# Substitutions in a nanobody against a putative polyhydroxyalkanoate system protein

The nanobody covered a largely helical surface on its target, a putative polyhydroxyalkanoate system protein from Oxalobacteraceae. The helices presented a hydrophobic patch of leucine, methionine and aromatic side chains, bordered by charged residues and by a more polar strand and loop. All structures and outcomes described here came from computation, and none was measured experimentally.

Target sequence: MADISITQQHSLSPDAARSAAQKVADKLAGEYGLHCKWEGNVLRFDRSGVEGSLALHERQAALRIKLGFLMSAFASTIEQKVAESMRKVFTGP

Starting nanobody: QLQLVESGGGLVQAGGSMRLSCAASRNIIRDIMGWHRQAPGKQRELVAKIFGELTHYADSVKGRFTISRDNTKNTVYLQMNSLKVEDTAVYYCAASSPYDDSMYWGQGTQVTVSS

The two are predicted to dock like this:
């Protein structure tokens, strides 16, 4: 099993941060078949072999992903791609 | 239900190439697809797997084997180059569904590499 934790700093408004998180969620759902659900300020997502959350705070977004056995072989690549995606949507245009 | 049917196996000389195919009974875009193999008297082992654009290979086949897929045909391929006698095994296609923890397996295709 592998755990991924990424903290992305941001200065977005609450509405903008939620919109950014939704963009990440849409990409994950479309590319990887994840089911996504909001629980307050936490976006939860899962599929077989993947469980995670993206928690929105005032000045940062905290992402956690737990990977099952079959997915853990991809962990380094997943971490890399997700970190870049978070950087783009939380700090880019 | 997901059904997987392997094809393309057979006899090949060492140094040769062979391409295996795995036809799926449904869309596999979001599945983790893979190839495993089992030589006589040995445990089944992972050869390669693919998820989206992500690929992973066993060390014993890196640089020689390539996993790929054609989502329009619901098919996964294993291109095997520079084959060695130790690659002789039954090769199985496997899938992990995004909705449950079940592994689905094909019936296997024999690959025999002769010196």
């Amino acid at each position: 099993m592998a755990d991924i934790s990424i903290t992305q700093q941001h200065s977005l408004s609450p509405d903008a941060a939620r919109s950014a998180a939704q963009k990440v969620a849409d990409k994950l759902a479309g590319e990887y078949g994840l089911h996504c659900k909001w629980e307050g300020n936490v976006l939860r997502f899962d599929r077989s072999g993947v469980e995670g959350s993206l928690a929105l705070h005032e000045r940062q977004a905290a992402l956690r992903i737990k990977l099952g056995f079959l997915m853990s072989a991809f962990a380094s690549t997943i971490e890399q791609k997700v970190a870049e995606s978070m950087r783009k949507v939380f700090t880019g245009p | 239900q997901l059904q997987l049917v392997e094809s393309g196996g057979g006899l090949v000389q060492a140094g040769g190439s062979m391409r295996l195919s795995c036809a799926a009974s449904r869309n596999i875009i979001r599945d983790i697809m893979g190839w495993h193999r089992q030589a006589p008297g040995k445990q089944r082992e992972l050869v390669a797997k693919i998820f989206g654009e992500l690929t992973h290979y066993a060390d014993s086949v890196k640089g020689r084997f390539t996993i790929s897929r054609d989502n329009t045909k619901n098919t996964v391929y294993l291109q095997m180059n520079s084959l060695k006698v130790e690659d002789t095994a039954v090769y199985y296609c496997a899938a992990s569904s995004p909705y449950d923890d079940s592994m689905y397996w094909g019936q296997g295709t024999q690959v025999t590499v002769s010196s």

Residues are numbered sequentially along each chain, not by an antibody scheme. Each candidate was made from the working design, the best at that point, and compared with it.

## R30L

With R30L, the binder likely ranked alongside the starting design. Arg30, in the nanobody's first binding loop (CDR1), had rested against target Gly33 and formed a backbone hydrogen bond to target Arg47. Leucine could not be placed reliably, but the tie suggested that the positive charge was dispensable.

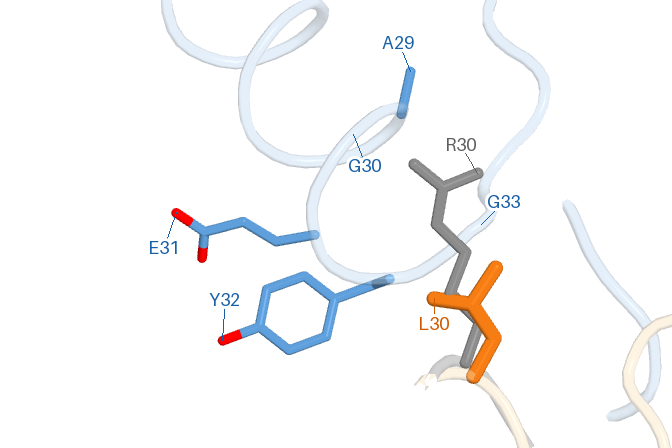
R30L near target residues Ala29 to Gly33, with the old side chain in gray, the new one in orange and the target in blue. Here and below, any dashes link polar atoms that lie close in one sampled model; a bond that most other predictions lack is treated as absent in the text.

## P98I and D101S

Carrying P98I and D101S, the modelled complex appeared less stable than that of the working design. In CDR3, Pro98 had lain against target Arg47, and Asp101 had hydrogen-bonded to target Ser48. Losing proline's rigidity or aspartate's carboxylate may have hurt, but the new geometry was uncertain and neither substitution was tried alone.

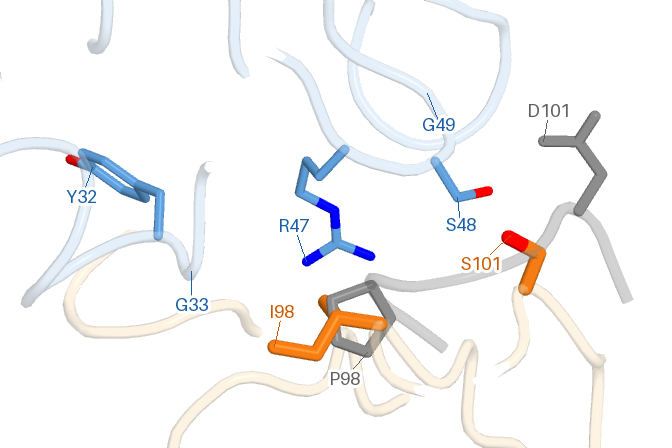
P98I and D101S with nearby target residues, including Arg47, Ser48 and Gly49.

## L54F and D100Q

The L54F and D100Q variant was predicted to leave the nanobody just as able to bind. Leu54 in CDR2 had contacted target Phe74, Thr77, Ile78 and Lys81, while Asp100 in CDR3 had made a backbone hydrogen bond to target Ser48. No dependable structure emerged, although phenylalanine preserves hydrophobic character and a backbone bond can survive a change of side chain.

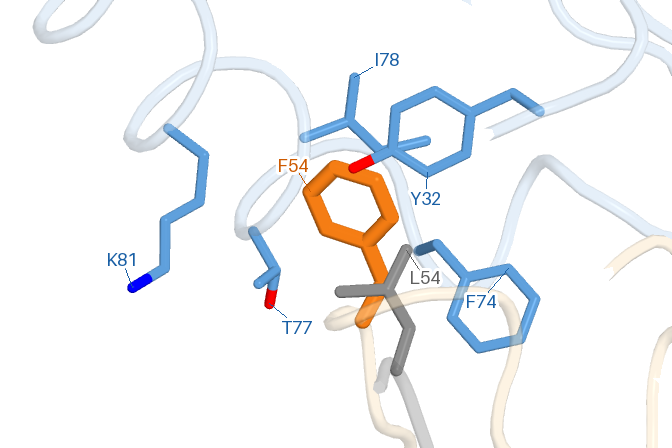
L54F beside target Tyr32, Phe74, Thr77, Ile78 and Lys81.

## K49Y

Given K49Y, the binder was expected to bind the target as before. Lys49 in CDR2 had donated a hydrogen bond to the backbone of target Leu70 and leaned on target Phe74. Tyrosine gave up both interactions and packed against Leu70 instead, apparently an even exchange.

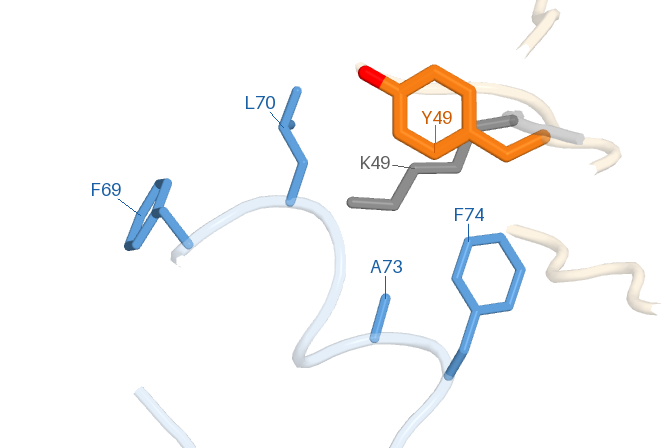
K49Y with target Phe69, Leu70, Ala73 and Phe74.

## R30V

With R30V, the candidate's predicted standing matched that of the working design. Valine kept this CDR1 position's contact with target Gly33 and its backbone bond to target Arg47, and also reached target Tyr32. Elsewhere, binder Met103 lost contact with target Leu70, which may have offset the added packing.

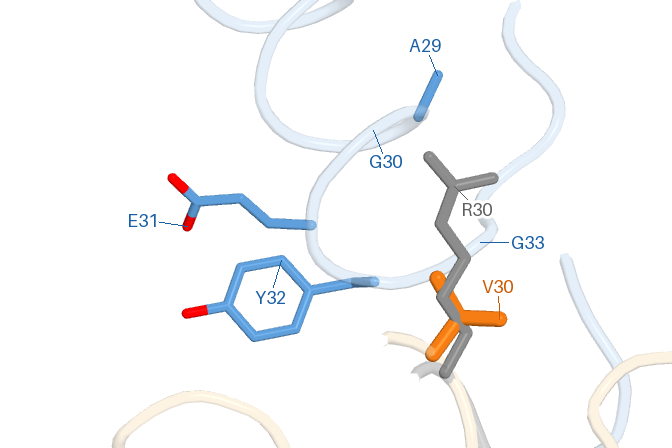
R30V alongside the target segment from Ala29 to Gly33.

## F51R and D101H

The complex carrying F51R and D101H appeared less stable in the calculations. Phe51 in CDR2 had sat among target Tyr32, Arg47, Met71 and Phe74, and Asp101 in CDR3 had bonded to target Ser48. An arginine would plausibly be ill suited to a largely hydrophobic site beside another arginine. However, the candidate's structure was uncertain, and the histidine could also have contributed.

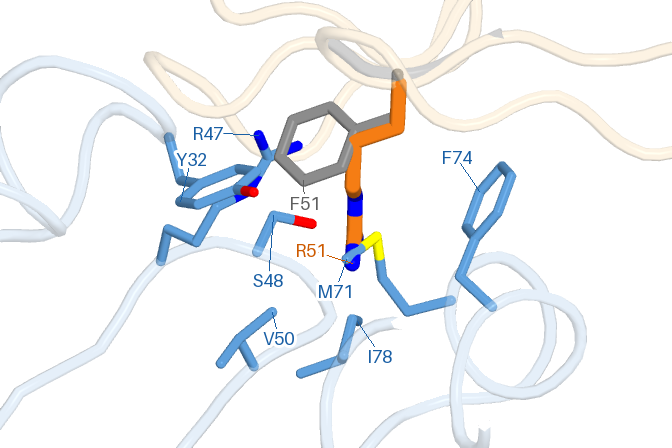
F51R laid onto the earlier design's pose, among target residues including Tyr32, Arg47, Met71 and Phe74.

## L54V and S97G

The L54V and S97G variant was computed to be about as able to bind as the working design. Valine shortened the CDR2 side chain facing the target helix around Thr77 and Ile78, and glycine replaced a CDR3 serine that had only grazed target Arg47 and Ser48. The pair seemed tolerated, though no reliable model showed how.

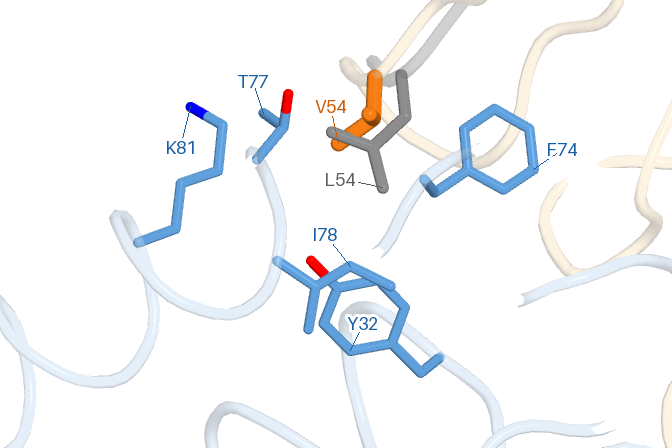
L54V with target Tyr32, Phe74, Thr77, Ile78 and Lys81.

## R30E

After R30E, the nanobody was predicted to bind the target less readily. The substitution reversed the charge of the CDR1 residue next to target Gly33, and its new contacts were unresolved. Since neutral leucine and valine had been tolerated, the likelier cause was the added negative charge, perhaps through its proximity to target Glu31.

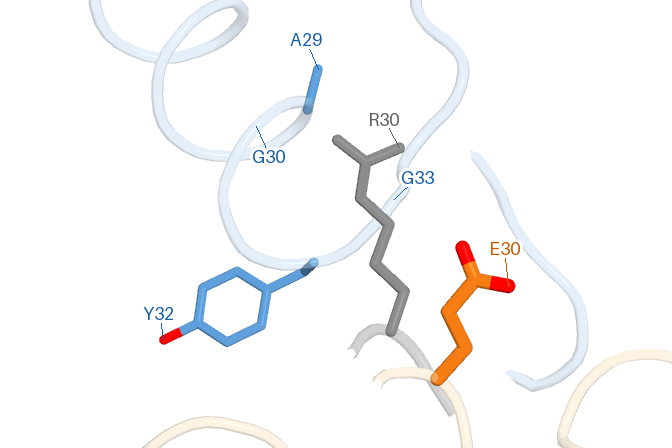
R30E near target Ala29, Gly30, Tyr32 and Gly33.

## K49I and I50Y

With K49I and I50Y, the binder likely ranked level with the working design. In CDR2, isoleucine removed the amine that had bonded to the backbone of target Leu70, and tyrosine enlarged a residue that had scarcely reached target Phe74. The model was too uncertain to show whether one compensated for the other.

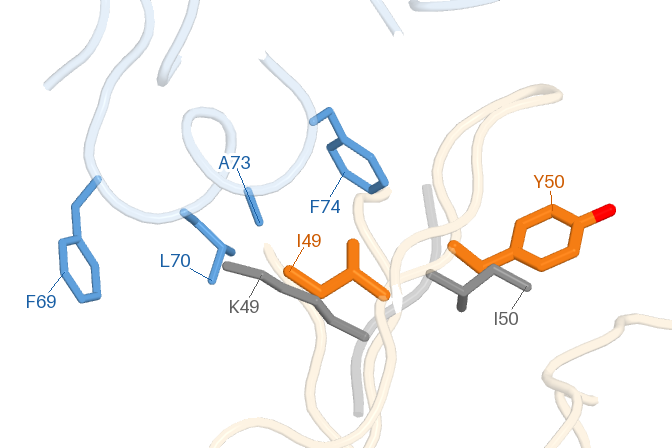
K49I and I50Y beside target Phe69, Leu70, Ala73 and Phe74.

## R30M and L54F

Carrying R30M and L54F, the complex was predicted to be less stable than that of the working design. The substitutions altered the CDR1 residue at target Gly33 and the CDR2 residue along the target helix from Phe74 to Lys81. L54F had been tolerated alongside D100Q, which hinted at the methionine or the combination, but there were no trustworthy contacts to explain the decline.

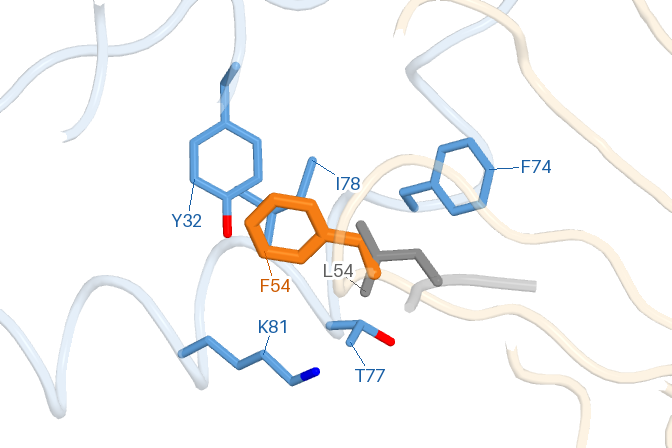
L54F in this candidate, with target Tyr32, Phe74, Thr77, Ile78 and Lys81.

## H56V and S96L

The H56V and S96L variant was expected to leave the nanobody less able to bind. His56 in CDR2 had covered target Ala73 and Phe74, whereas Ser96 in CDR3 had only brushed target Arg47, Ser48 and Leu70. Valine may have been too short or leucine too bulky, although neither could be positioned with confidence.

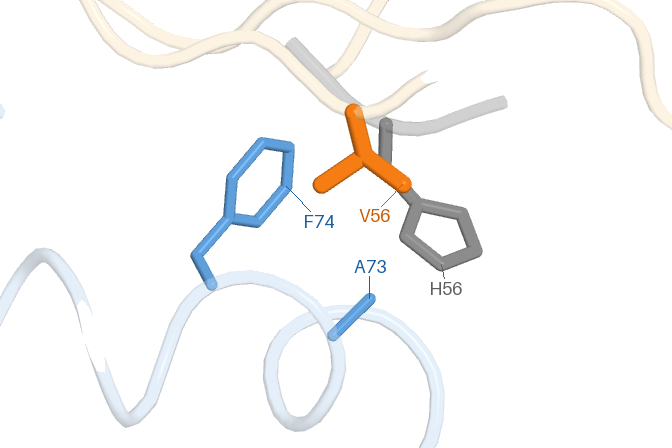
H56V next to target Ala73 and Phe74.

## I32V and K49E

Bearing I32V and K49E, the binder was predicted to bind much as before. Val32 in CDR1 retained isoleucine's contact with target Met71. Glu49 in CDR2 lost the hydrogen bond to target Leu70 but packed against that residue and target Phe74, while binder Leu54 lost contact with target Ile78. Packing may therefore have mattered more than charge at binder position 49. The starting sequence remained the working design.

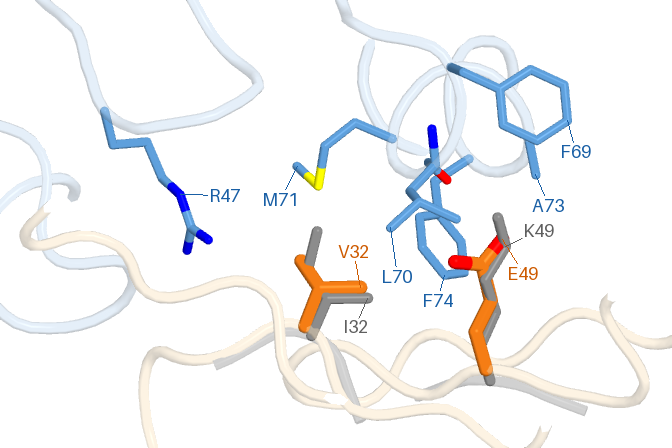
I32V and K49E with target residues including Leu70, Met71 and Phe74.

## R30Y and E53D

With R30Y and E53D, the binder likely ranked above the working design, and both substitutions were carried forward. Tyr30 in CDR1 preserved the interactions with target Gly33 and Arg47, spread across target Glu31 and Tyr32, and hydrogen-bonded to the backbone of target Gly30. In CDR2, Asp53 formed a salt bridge with target Lys81, which the longer glutamate had hardly touched.

Target Leu70 gained a contact with binder Ile32 and lost the one with binder Met103. The broad, hydroxyl-bearing ring and the new charge pair were both plausible sources of the gain, and their contributions could not be separated.

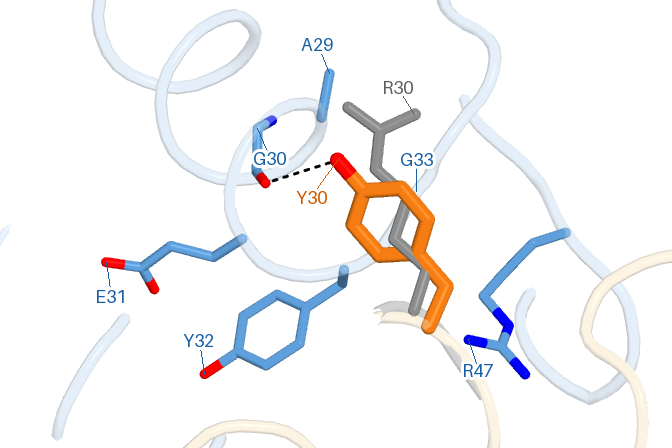
R30Y with target Ala29 to Gly33 and Arg47.

## F51L

Carrying F51L, the modelled complex appeared more stable, and this candidate became the working design. Leucine kept the CDR2 contacts with target Tyr32, Met71 and Phe74 but no longer reached target Arg47. Nearby, binder Asp53 gained a hydrogen bond to target Tyr32, while also coming close to the like charge of target Glu31. The smaller hydrophobic side chain may have let the loop settle more favorably.

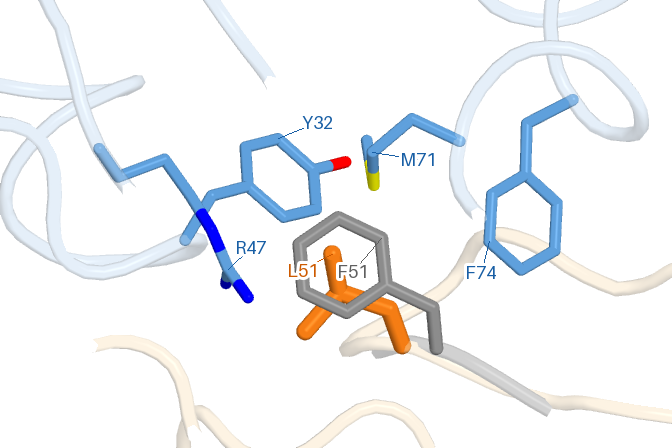
F51L among target Tyr32, Arg47, Met71 and Phe74.

## K49D

The K49D variant was predicted to leave the binder less able to bind, so lysine was retained. Aspartate still touched target Phe74 but lost the hydrogen bond to target Leu70. In the earlier background, tyrosine and glutamate at this CDR2 position had replaced that bond with packing against Leu70, and aspartate was probably too short to do the same.

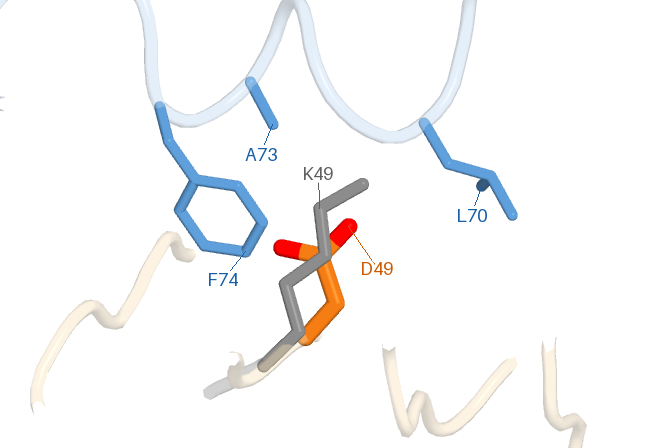
K49D beside target Leu70, Ala73 and Phe74.

## S97P

After S97P, the nanobody was expected to bind the target more readily, and the proline was kept. Like serine, it made only glancing contact with target Arg47 and Ser48, so direct interactions did not explain the improvement. Binder Met103 regained its contact with target Leu70, suggesting that proline's restricted backbone held CDR3 in a more suitable shape.

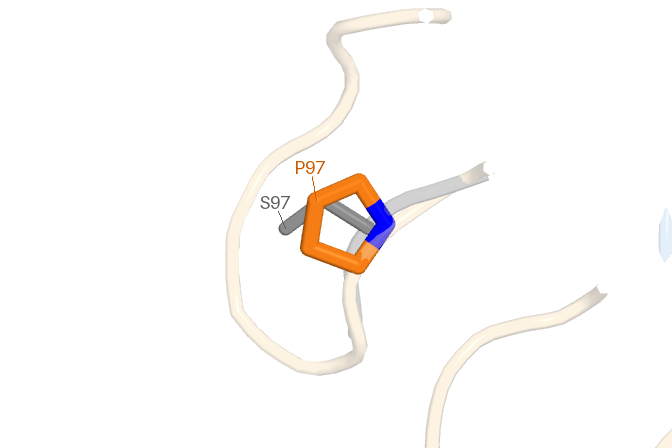
S97P, with no target residue close enough to be drawn.

## Y99L

With Y99L, the binder likely ranked far below the working design, and the substitution was dropped. Tyr99 in CDR3 had contacted target His35 in the starting design, but by this stage it only skimmed target Ser48, as did leucine. Binder Met103 lost its contact with target Leu70. That loss had occurred in earlier candidates without a decline, so the contacts did not account for an effect this large.

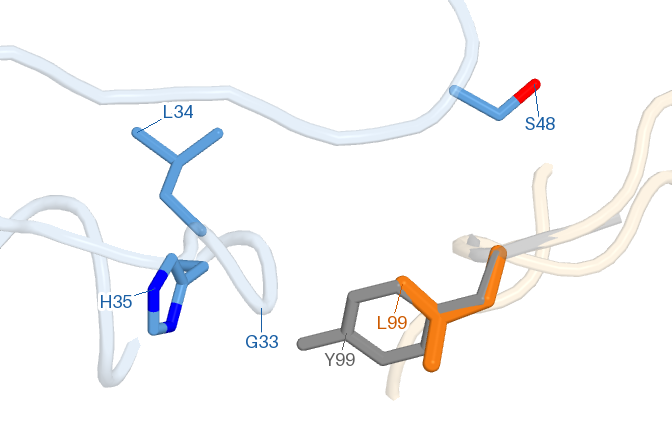
Y99L near target Gly33, Leu34, His35 and Ser48.

## S96D

Carrying S96D, the computed complex appeared far less stable than that of the working design, which kept its serine. This CDR3 residue had lain at the fringe of target Arg47 and Leu70. Aspartate pressed against Leu70, while binder Met103 lost its contact there. Placing a carboxylate against a hydrophobic side chain probably cost it favorable interactions with water.

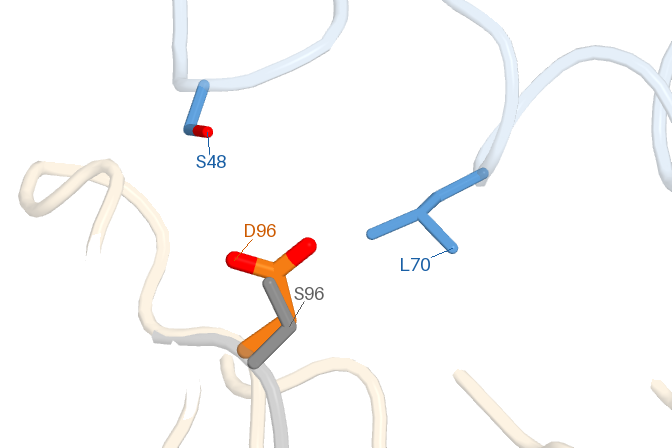
S96D with target Ser48 and Leu70.

## I32L and Y99R

The I32L and Y99R variant was predicted to leave the nanobody better able to bind, and both substitutions were adopted. Leu32 in CDR1 stayed against target Leu70 and exchanged target Met71 for Phe74, while binder Leu51 left Phe74 and picked up target Arg47. In CDR3, Arg99 replaced tyrosine's marginal contact with target Ser48 by lying against target Asp46, forming a salt bridge with its side chain and a hydrogen bond to its backbone. The gain could have come from this charge pairing, the hydrophobic repacking or both.

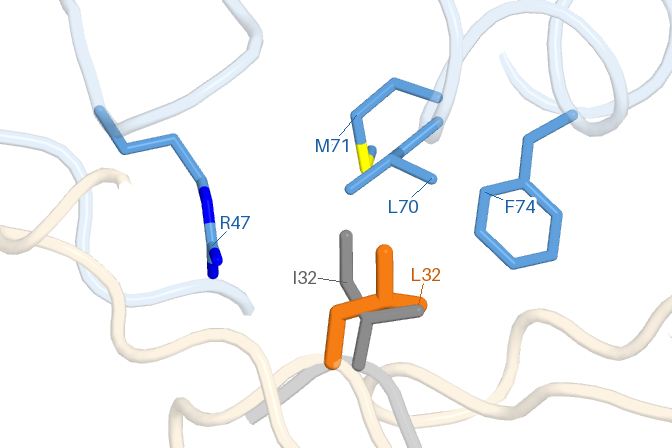
I32L among target Arg47, Leu70, Met71 and Phe74.

## The design combining R30Y, I32L, F51L, E53D, S97P and Y99R

The last candidate was the best overall. It was predicted to be a far better binder than the starting nanobody, and its interface was modelled with confidence.

Final sequence: QLQLVESGGGLVQAGGSMRLSCAASRNIIYDLMGWHRQAPGKQRELVAKILGDLTHYADSVKGRFTISRDNTKNTVYLQMNSLKVEDTAVYYCAASPPRDDSMYWGQGTQVTVSS

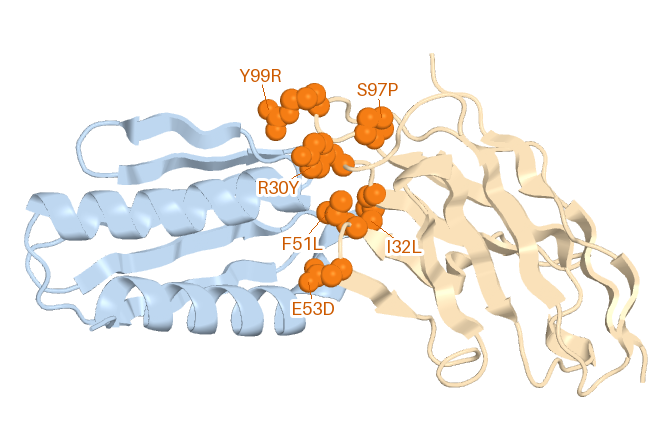
The whole final complex, with the target in pale blue, the binder in pale orange and the side chains that differ from the start as orange spheres.

## What the predictions favored for this target

The predictions favored a hydrophobic center of binder Leu32, Leu51 and Leu54, which together covered target Tyr32, Leu70, Met71, Phe74 and Ile78, with binder His56 and Met103 extending the coverage. Larger was not always better, since leucine outperformed phenylalanine at binder position 51. Binder position 49 accepted varied chemistry but seemed to need enough reach to engage target Leu70.

Around this center, the favored design matched the target's polar groups. Binder Tyr30 lay along target Gly30 to Gly33 and bonded to the backbone there, binder Asp53 paired with target Lys81, and binder Arg99 paired with target Asp46. Each arrived with another substitution, so its individual value remained an inference. In CDR3, Pro98 and Asp101 engaged target Arg47 and Ser48, and Pro97 appeared to help through loop shape.

The predictions weighed most heavily against aspartate at binder position 96, beside target Leu70, and leucine at binder position 99. They also disfavored glutamate at binder position 30 and aspartate at 49. Paired substitutions gave less certain grounds for avoiding a charge at binder position 51 and for leaving binder His56, Pro98 and Asp101 in place.